# Reshaping an antibody Fv against a DUF4327 protein

The starting design was an antibody Fv modelled against helices and adjoining loops of a DUF4327 domain-containing protein from Aphanizomenonaceae.

Target sequence: MTQQVIHHMVKLQRNVQSLVESNIIKPSDSIWKIAFLYADEWKYWKQELLDFGFSMQDPIGDLLAVETWDED

Starting design: VH: QVQLQQSGPRLVRPSQTLSLTCAISGDSISSSSNVWSWIRQSPSRGLEWLGRTIYDDGWSNDYAVSVKSRITVNPDTSRNQFTLQLNSVTPEDTALYYCARSRLSRSSSPLVFHYWGQGTLVTVSS VL: QSALTQPASVSGSPGQSITISCTGTSSEVANLARVSWYQQHPDKAPKVLLYEVSKRPSGVSSRFSGSKSGNTASLTISGLQAEDQADYHCSSIALDAHAVFGGGTKLTVL

Folding the sequences together gives this model.
């Protein structure tokens, strides 16, 4: 395994994935759930999600389906 | 400043739909960061959050698991109000119903309810 | 079944300090960093006293203070006054992003 710098969106993904795997939230829930869960940093996360082409209405499953966070 | 004024019937028969309205003054219901909630209170259950709606290029709703199959929260931007609809009511739905506002902003914790309506006591009885 | 547990009642005399506890009893409300407290007088809507454990909105007396330790948050009222007689509710956001309230505490001032 090549060691690499963890993209900040991967940290968000991991946290949200853990909640889905625990059946606390569902992949069909909207990304708005993230806003309420991570409100201390929500302005930052909202902008990052918008920059990657998400909308707040999109299902969390779309966020979890991203395999790589490429900025080119 | 911001005021929430409730209206709606106080007596509802079992199996009918409970419908309440919360009219907003002093702000727009579709302003970003505003979170519009319904909360009820009964002696046996205390305060119980029922659901919310929020606007950002469209409306998004979320509901408490206990009522999710029966509840709808409907924003109405033309009247600057939002409504609660609770279908198939039983006497267990008898409660004092409140609408409330919280904010999701850079310095606010969400679901901290700084503004409340005056409350509407709804009795579900034959 | 409530994720937040409060004592049903507490009492105190004018001038005393009292503390009301709020304990997370479920993994779904494990983080009390966003606990808030509401005061409710009879026939009135709740009014927020504290949010994010210890922050006071403008207009709330410094007699109201908050803290947390482990899975328990505390509201402390110092210099107890007759008008403090009310119901007190804790609230937090659960891991599913829903608001949760404690069962409430009736404070009697004797």
């Amino acid at each position: 395994m090549t060691q690499q710098v963890i993209h900040h969106m991967v940290k968000l993904q991991r946290n949200v994935q853990s909640l889905v795997e625990s059946n606390i939230i569902k992949p069909s829930d909207s990304i708005w759930k993230i806003a309420f869960l991570y409100a201390d940093e929500w302005k930052y996360w909202k902008q990052e999600l918008l920059d990657f082409g998400f909308s707040m209405q999109d299902p969390i499953g779309d966020l979890l389906a991203v395999e790589t966070w490429d900025e080119d | 400043q911001v005021q929430l004024q409730q209206s709606g019937p106080r007596l509802v028969r079992p199996s009918q739909t409970l419908s309440l309205t919360c009219a907003i003054s002093g702000d727009s219901i579709s302003s970003s960061s505003n979170v519009w909630s319904w909360i009820r209170q009964s002696p046996s259950r205390g305060l119980e959050w029922l659901g919310r709606t929020i606007y950002d290029d469209g409306w998004s709703n979320d509901y408490a698991v206990s009522v999710k199959s029966r509840i709808t929260v409907n924003p109405d931007t033309s009247r600057n109000q939002f409504t609660l609809q609770l279908n198939s009511v039983t006497p267990e739905d008898t409660a004092l119903y409140y609408c409330a506002r919280s904010r999701l902003s850079r310095s606010s914790s969400p679901l901290v309810f700084h503004y409340w309506g005056q409350g509407t006591l709804v009795t579900v009885s034959s | 079944q409530s994720a937040l547990t409060q004592p049903a009642s507490v009492s105190g005399s004018p001038g005393q300090s009292i503390t009301i506890s709020c304990t997370g009893t479920s993994s779904e409300v494990a983080n009390l960093a966003r606990v808030s407290w509401y005061q409710q007088h009879p026939d009135k809507a709740p009014k927020v006293l504290l949010y994010e454990v210890s922050k006071r909105p403008s207009g709330v007396s410094s007699r109201f203070s908050g803290s947390k330790s482990g899975n328990t948050a505390s509201l402390t009222i110092s210099g107890l006054q007759a008008e403090d007689q009310a119901d007190y509710h804790c609230s937090s956001i659960a891991l599913d992003a829903h608001a949760v309230f404690g069962g409430g505490t009736k404070l009697t001032v004797l």

Residues are numbered sequentially along each chain. Target F36 sat among heavy-chain V35, R52, I54, P110 and L111 and light-chain I93, while target W32 met heavy-chain I54, D56, S60 and L104. Around this aromatic core, heavy-chain D56 and D62 formed salt bridges with target K46 and K33, respectively.

All structures, and every judgment of whether binding rose, fell or held, were computed rather than measured. Each variant was built on the best design so far, called the template.

## 1. Light-chain L95F

Light-chain L95, in CDR-L3, rested against target I24. The L95F variant's predicted affinity for the target increased, and it became the template. The phenylalanine brushed target L19, I24, I25 and L37, so its advantage may have come from reaching across more of this hydrophobic patch.

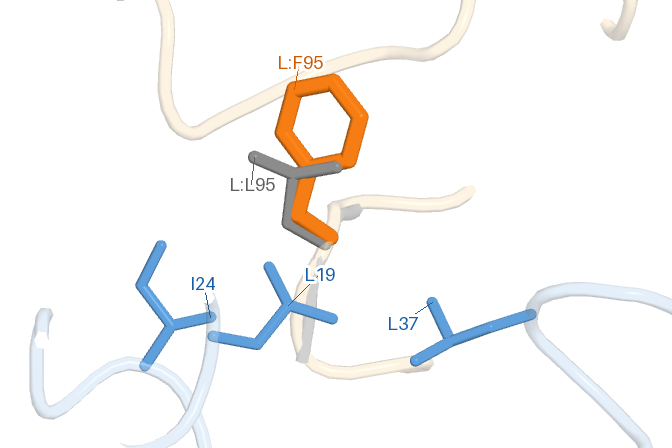
Light-chain L95F, with the old side chain in gray, the new one in orange, and target L19, I24 and L37 in blue. These views use one predicted model apiece and draw its polar contacts as dashes; the text follows the consensus of the predictions, so the two can differ.

## 2. Light-chain I93L

Light-chain I93, also in CDR-L3, lay against target F36. Where I93L was made, modelled affinity was preserved, and the template stayed unchanged. Leucine only grazed target F36 and L37, and heavy-chain L104 lost its contact with target F36. A hydrophobic side chain of equal size apparently sufficed despite the looser fit.

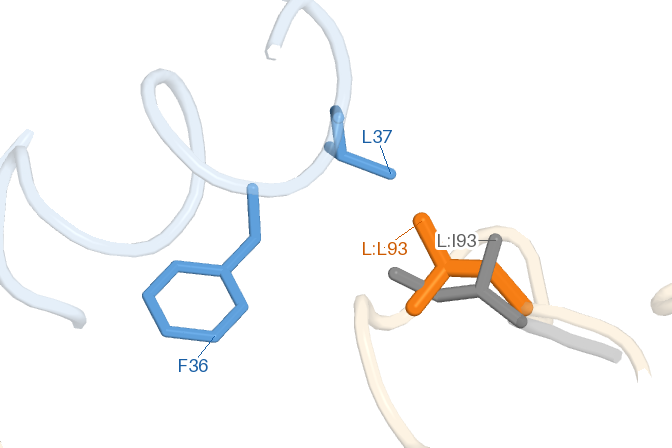
Light-chain I93L beside target F36 and L37.

## 3. Heavy-chain I54L/S60Y

In CDR-H2, heavy-chain I54 touched target W32 and F36, while heavy-chain S60 touched target W32 and hydrogen-bonded to target S30. The variant's computed interaction lost a great deal of strength against the template, which was kept. No reliable binding arrangement emerged. Altered branching and added bulk may have crowded target W32, but neither replacement was tested alone.

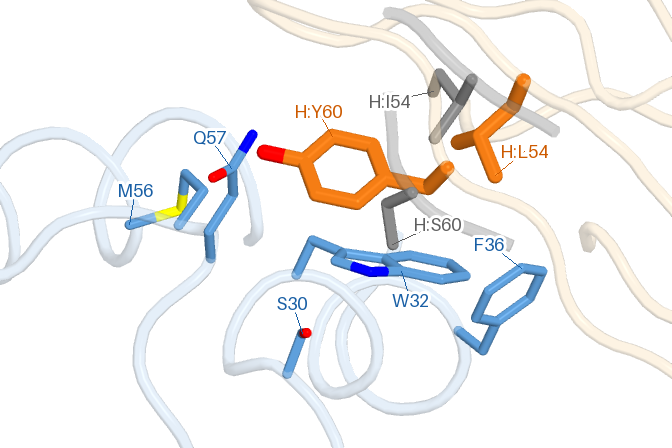
Heavy-chain I54L/S60Y with target S30, W32, F36, M56 and Q57.

## 4. Heavy-chain D57G / light-chain A97R

Heavy-chain D57, in CDR-H2, skimmed target Q57, and light-chain A97, in CDR-L3, nestled against target K33 and L37. For D57G/A97R, binding was expected to fall sharply, and the variant was dropped. Its placement was uncertain. A long, positive arginine might fit poorly beside target K33, or glycine might have loosened CDR-H2.

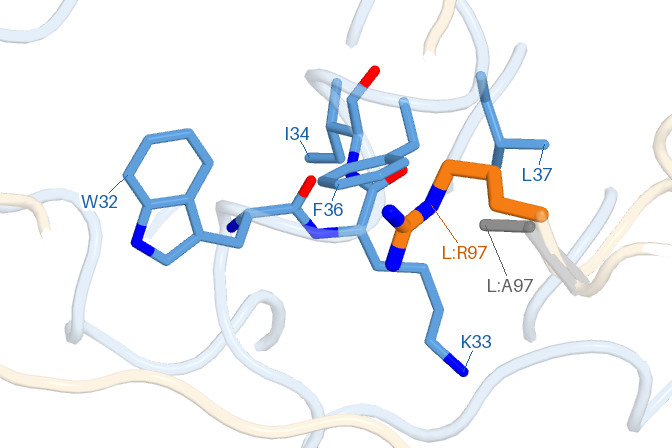
Light-chain A97R laid onto the template's pose, near target K33, F36 and L37.

## 5. Heavy-chain V35F/S60Y / light-chain E28Y

Heavy-chain V35, in CDR-H1, touched target F36, and heavy-chain S60 met target S30 and W32. Light-chain E28, in CDR-L1, had no consistent partner. Together, the replacements were predicted to be highly detrimental to binding and were discarded. The complex could not be modelled with confidence, perhaps because the new heavy-chain rings lacked room around the target's own aromatics.

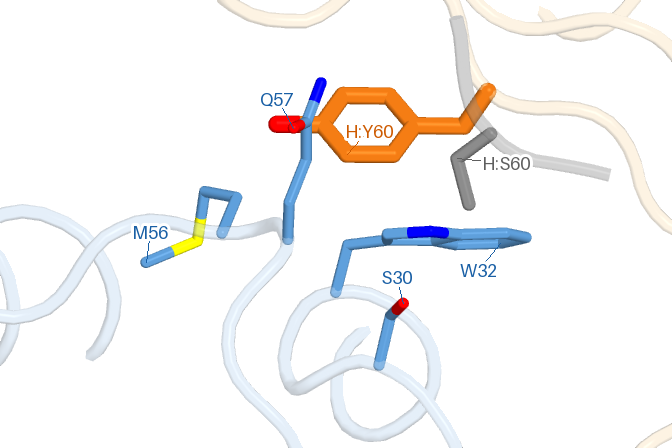
Heavy-chain S60Y with target S30, W32, M56 and Q57.

## 6. Heavy-chain S60Y/R106S

Heavy-chain S60 contacted target S30 and W32, while heavy-chain R106, in CDR-H3, lightly touched target A39 and K43. The variant's predicted affinity decreased, so the template stood.

Heavy-chain Y60 lay against target S30, W32 and F36 without serine's hydrogen bond, and heavy-chain S106 made no lasting contact. Heavy-chain I54 and light-chain I93 lost their packing against target F36, and heavy-chain G58 lost its backbone hydrogen bond to target Q57. The tyrosine may have made its contacts at its neighbors' expense.

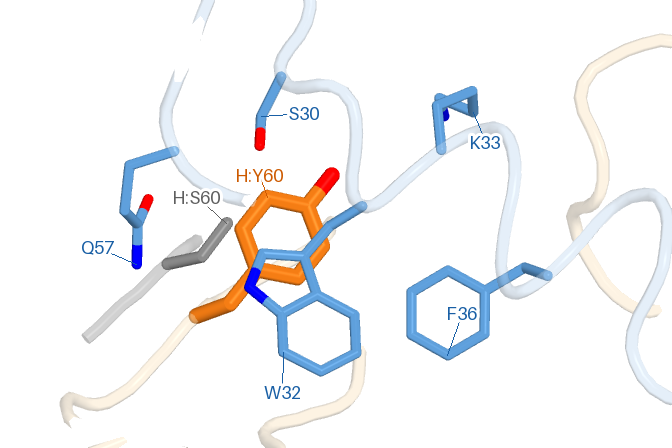
Heavy-chain S60Y among target S30, W32, K33, F36 and Q57.

## 7. Heavy-chain I54M/D56I

Both CDR-H2 residues touched target W32. Heavy-chain I54 also met target F36, and heavy-chain D56 paired with target K46. With I54M/D56I, computed affinity dropped steeply, and the template was retained. No dependable pose was found. Isoleucine cannot form aspartate's salt bridge, a plausible cost, although the flexible methionine could also have contributed.

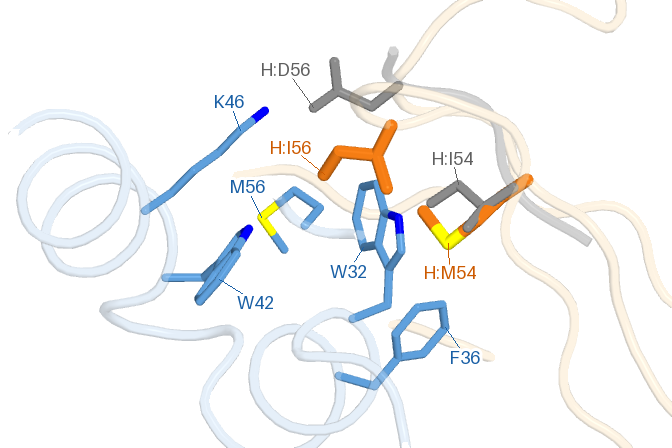
Heavy-chain I54M/D56I laid onto the template's pose, near target W32, F36 and K46.

## 8. Heavy-chain L104V/L111V

In CDR-H3, heavy-chain L104 contacted target W32, A35, F36, A39 and W42, and heavy-chain L111 leaned on target F36. The modelled interaction was far weaker than the template's, and neither replacement was kept. The binding geometry was unresolved, but the shorter valines probably could not fill the space along this hydrophobic surface.

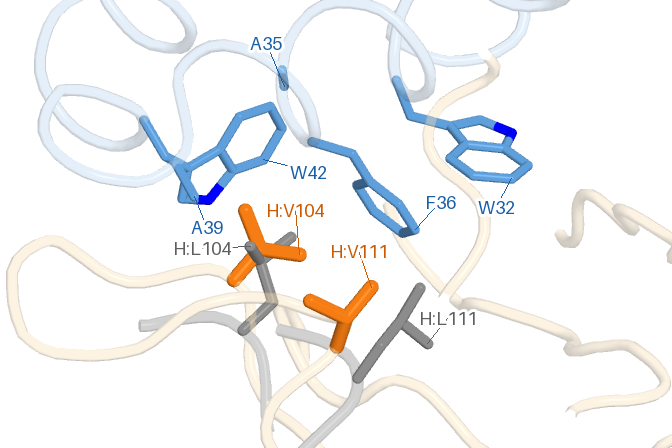
Heavy-chain L104V/L111V with target W32, A35, F36, A39 and W42.

## 9. Heavy-chain S60D/R106Y / light-chain F95L

Heavy-chain S60 engaged target S30 and W32, heavy-chain R106 grazed target A39 and K43, and light-chain F95 skimmed the patch around target I24. For this combination, binding was expected to rise, and the variant became the template.

Heavy-chain D60 kept serine's contacts, including the hydrogen bond, and heavy-chain Y106 settled against target W42 and K43. The restored light-chain L95 again met target I24. Trading a positive charge near target K43 for aromatic packing was a likely benefit, though no single replacement could be credited.

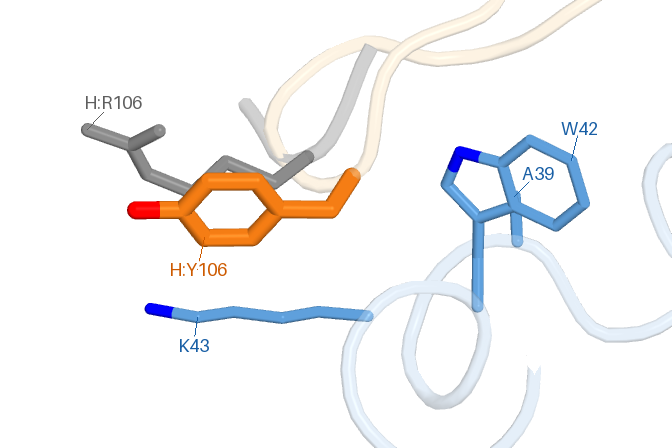
Heavy-chain R106Y beside target A39, W42 and K43.

## 10. Heavy-chain I54W/S105M / light-chain R34V

Heavy-chain I54 touched target W32 and F36, whereas heavy-chain S105, in CDR-H3, had no stable contact. Light-chain R34, in CDR-L1, hydrogen-bonded to the backbone of target F36 and L37. The replacements were predicted to harm binding severely and were set aside. With no trustworthy pose, the cause stayed open: tryptophan may have been too large, and valine's side chain cannot donate hydrogen bonds.

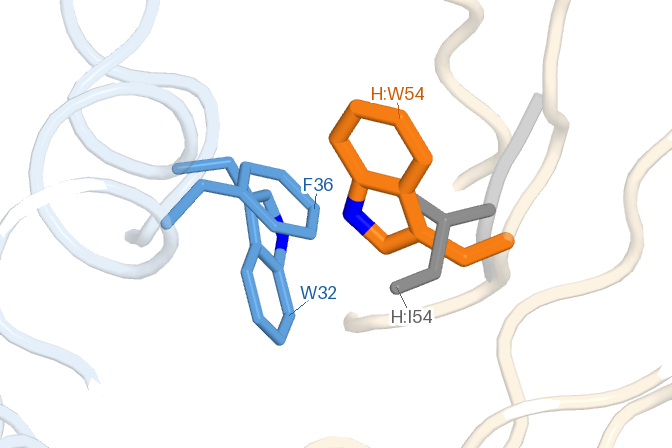
Heavy-chain I54W with target W32 and F36.

## 11. Heavy-chain R52K / light-chain R34T/D96E

Heavy-chain R52, in CDR-H2, flanked target F36, and light-chain R34 bonded to the target backbone. Light-chain D96, in CDR-L3, made a backbone hydrogen bond to target K33. The variant's predicted affinity decreased greatly, leaving the template in place. Its contacts could not be reliably assigned. Although R52K and D96E conserved charge, the shape and reach of the original side chains may have mattered.

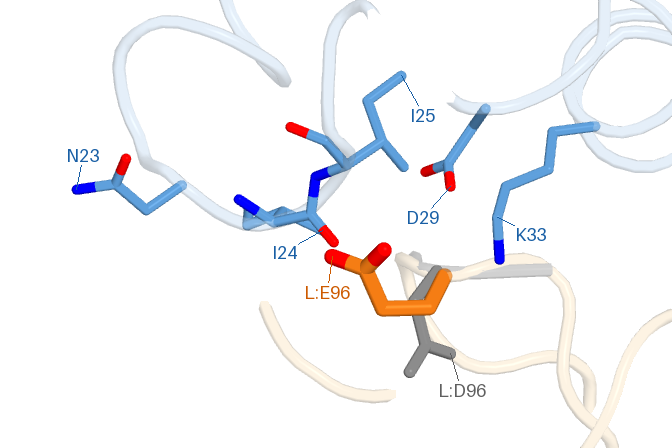
Light-chain D96E laid onto the template's pose, near target I24, D29 and K33.

## 12. Heavy-chain G58S/P110Y

Heavy-chain G58, in CDR-H2, made a backbone hydrogen bond to target Q57, and heavy-chain P110, in CDR-H3, sat against target F36 and A39. Where G58S/P110Y was made, modelled affinity plunged, and the template was kept. Serine preserved the bond, but tyrosine found no steady partner. This suggested that losing proline's packing, or its constraint on the loop, was the main cost.

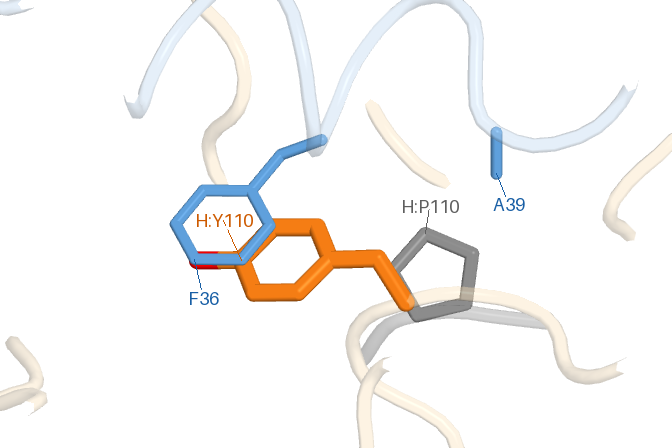
Heavy-chain P110Y with target F36 and A39.

## 13. Heavy-chain L104F/V112T

In this template, heavy-chain L104 touched target W32, A35 and F36, while heavy-chain V112, also in CDR-H3, made no regular contact. The variant's computed interaction gained strength over the template, and both replacements were carried forward.

Heavy-chain F104 kept leucine's partners and added target A39 and W42, and heavy-chain Y106 gained a backbone-to-backbone hydrogen bond with target D40. The ring probably covered the hydrophobic surface more fully. Heavy-chain T112 remained unengaged, though an indirect effect was possible.

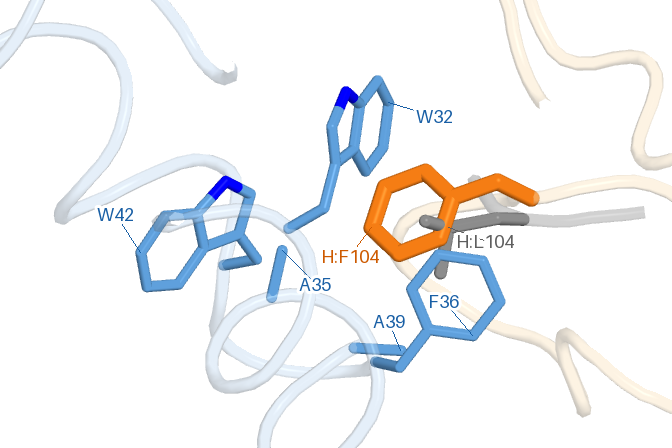
Heavy-chain L104F among target W32, A35, F36, A39 and W42.

## 14. Light-chain R34K

Light-chain R34 now formed a salt bridge with target D40. For R34K, binding was expected to hold, and the template kept its arginine. Lysine made only glancing contact with target F36, L37, A39 and D40, and heavy-chain Y106 lost its backbone bond to target D40. These contacts did not explain the tie, though retaining a long, positive side chain may have been enough.

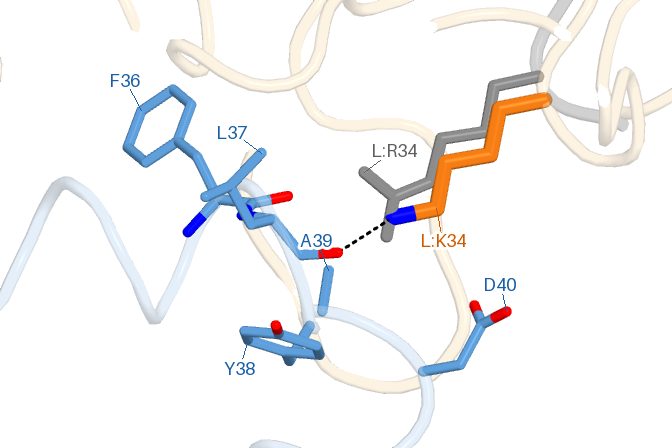
Light-chain R34K near target F36, L37, A39 and D40.

## 15. Heavy-chain F104I/Y106R

Heavy-chain F104 spanned the surface from target W32 to W42. Heavy-chain Y106 lay against target W42, K43 and K46 and hydrogen-bonded to target D40 and K46. F104I/Y106R was predicted to be detrimental to binding and was not adopted.

Isoleucine no longer reached target A39, and arginine made only a hydrogen bond to the backbone of target D40. Light-chain E52 also came close to that like-charged aspartate. Reduced packing and a positive charge near the target's lysines were plausible causes.

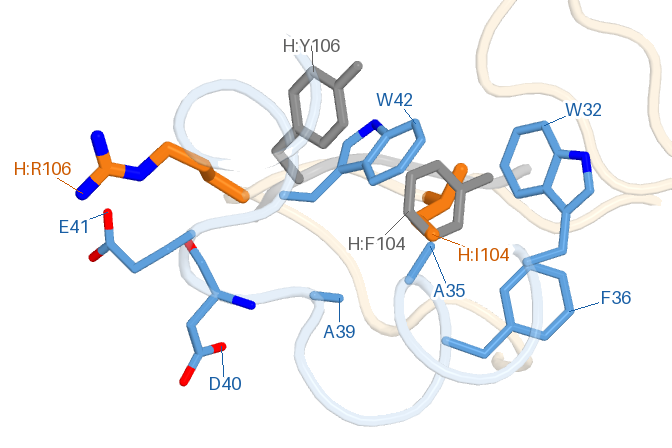
Heavy-chain F104I/Y106R with target W32, F36, A39, D40 and W42.

## The resulting design

The best design was variant 13: VH: QVQLQQSGPRLVRPSQTLSLTCAISGDSISSSSNVWSWIRQSPSRGLEWLGRTIYDDGWDNDYAVSVKSRITVNPDTSRNQFTLQLNSVTPEDTALYYCARSRFSYSSSPLTFHYWGQGTLVTVSS VL: QSALTQPASVSGSPGQSITISCTGTSSEVANLARVSWYQQHPDKAPKVLLYEVSKRPSGVSSRFSGSKSGNTASLTISGLQAEDQADYHCSSIALDAHAVFGGGTKLTVL

It carried heavy-chain S60D/L104F/R106Y/V112T with the original light chain. Its predicted binding was far better than the starting design's, and its interface was modelled with moderate confidence.

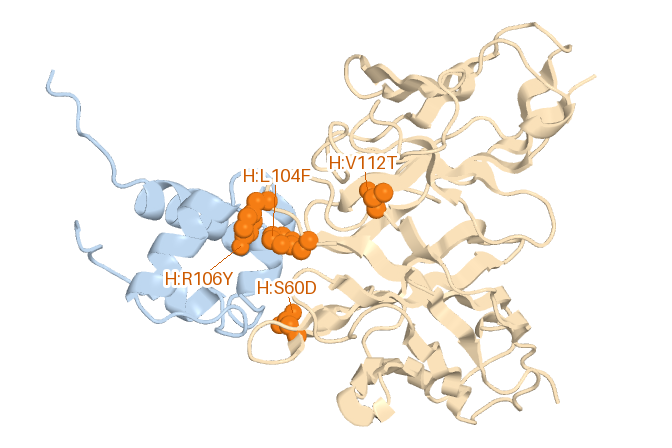
The final complex, with the target in pale blue, the binder in pale orange and side chains that differ from the start as orange spheres.

## What this target wants from a binder

The predictions favored a close hydrophobic fit around target W32 and F36, extended toward target W42 by aromatic rings at heavy-chain positions 104 and 106. They favored keeping heavy-chain V35, R52, I54, P110 and L111 around that core. At its edges, the preferred designs had a small hydrogen-bonding residue at heavy-chain 60, aspartate at heavy-chain 56, alanine at light-chain 97 and a long, positive residue at light-chain 34. Light-chain 93 and 95 each accepted another hydrophobic side chain.

The predictions disfavored variants with tyrosine at heavy-chain 60, large rings at heavy-chain 35, 54 or 110, smaller side chains at heavy-chain 104 and 111, or arginine beside target K33. Most replacements were tested in groups, so these preferences for individual positions remained inferences.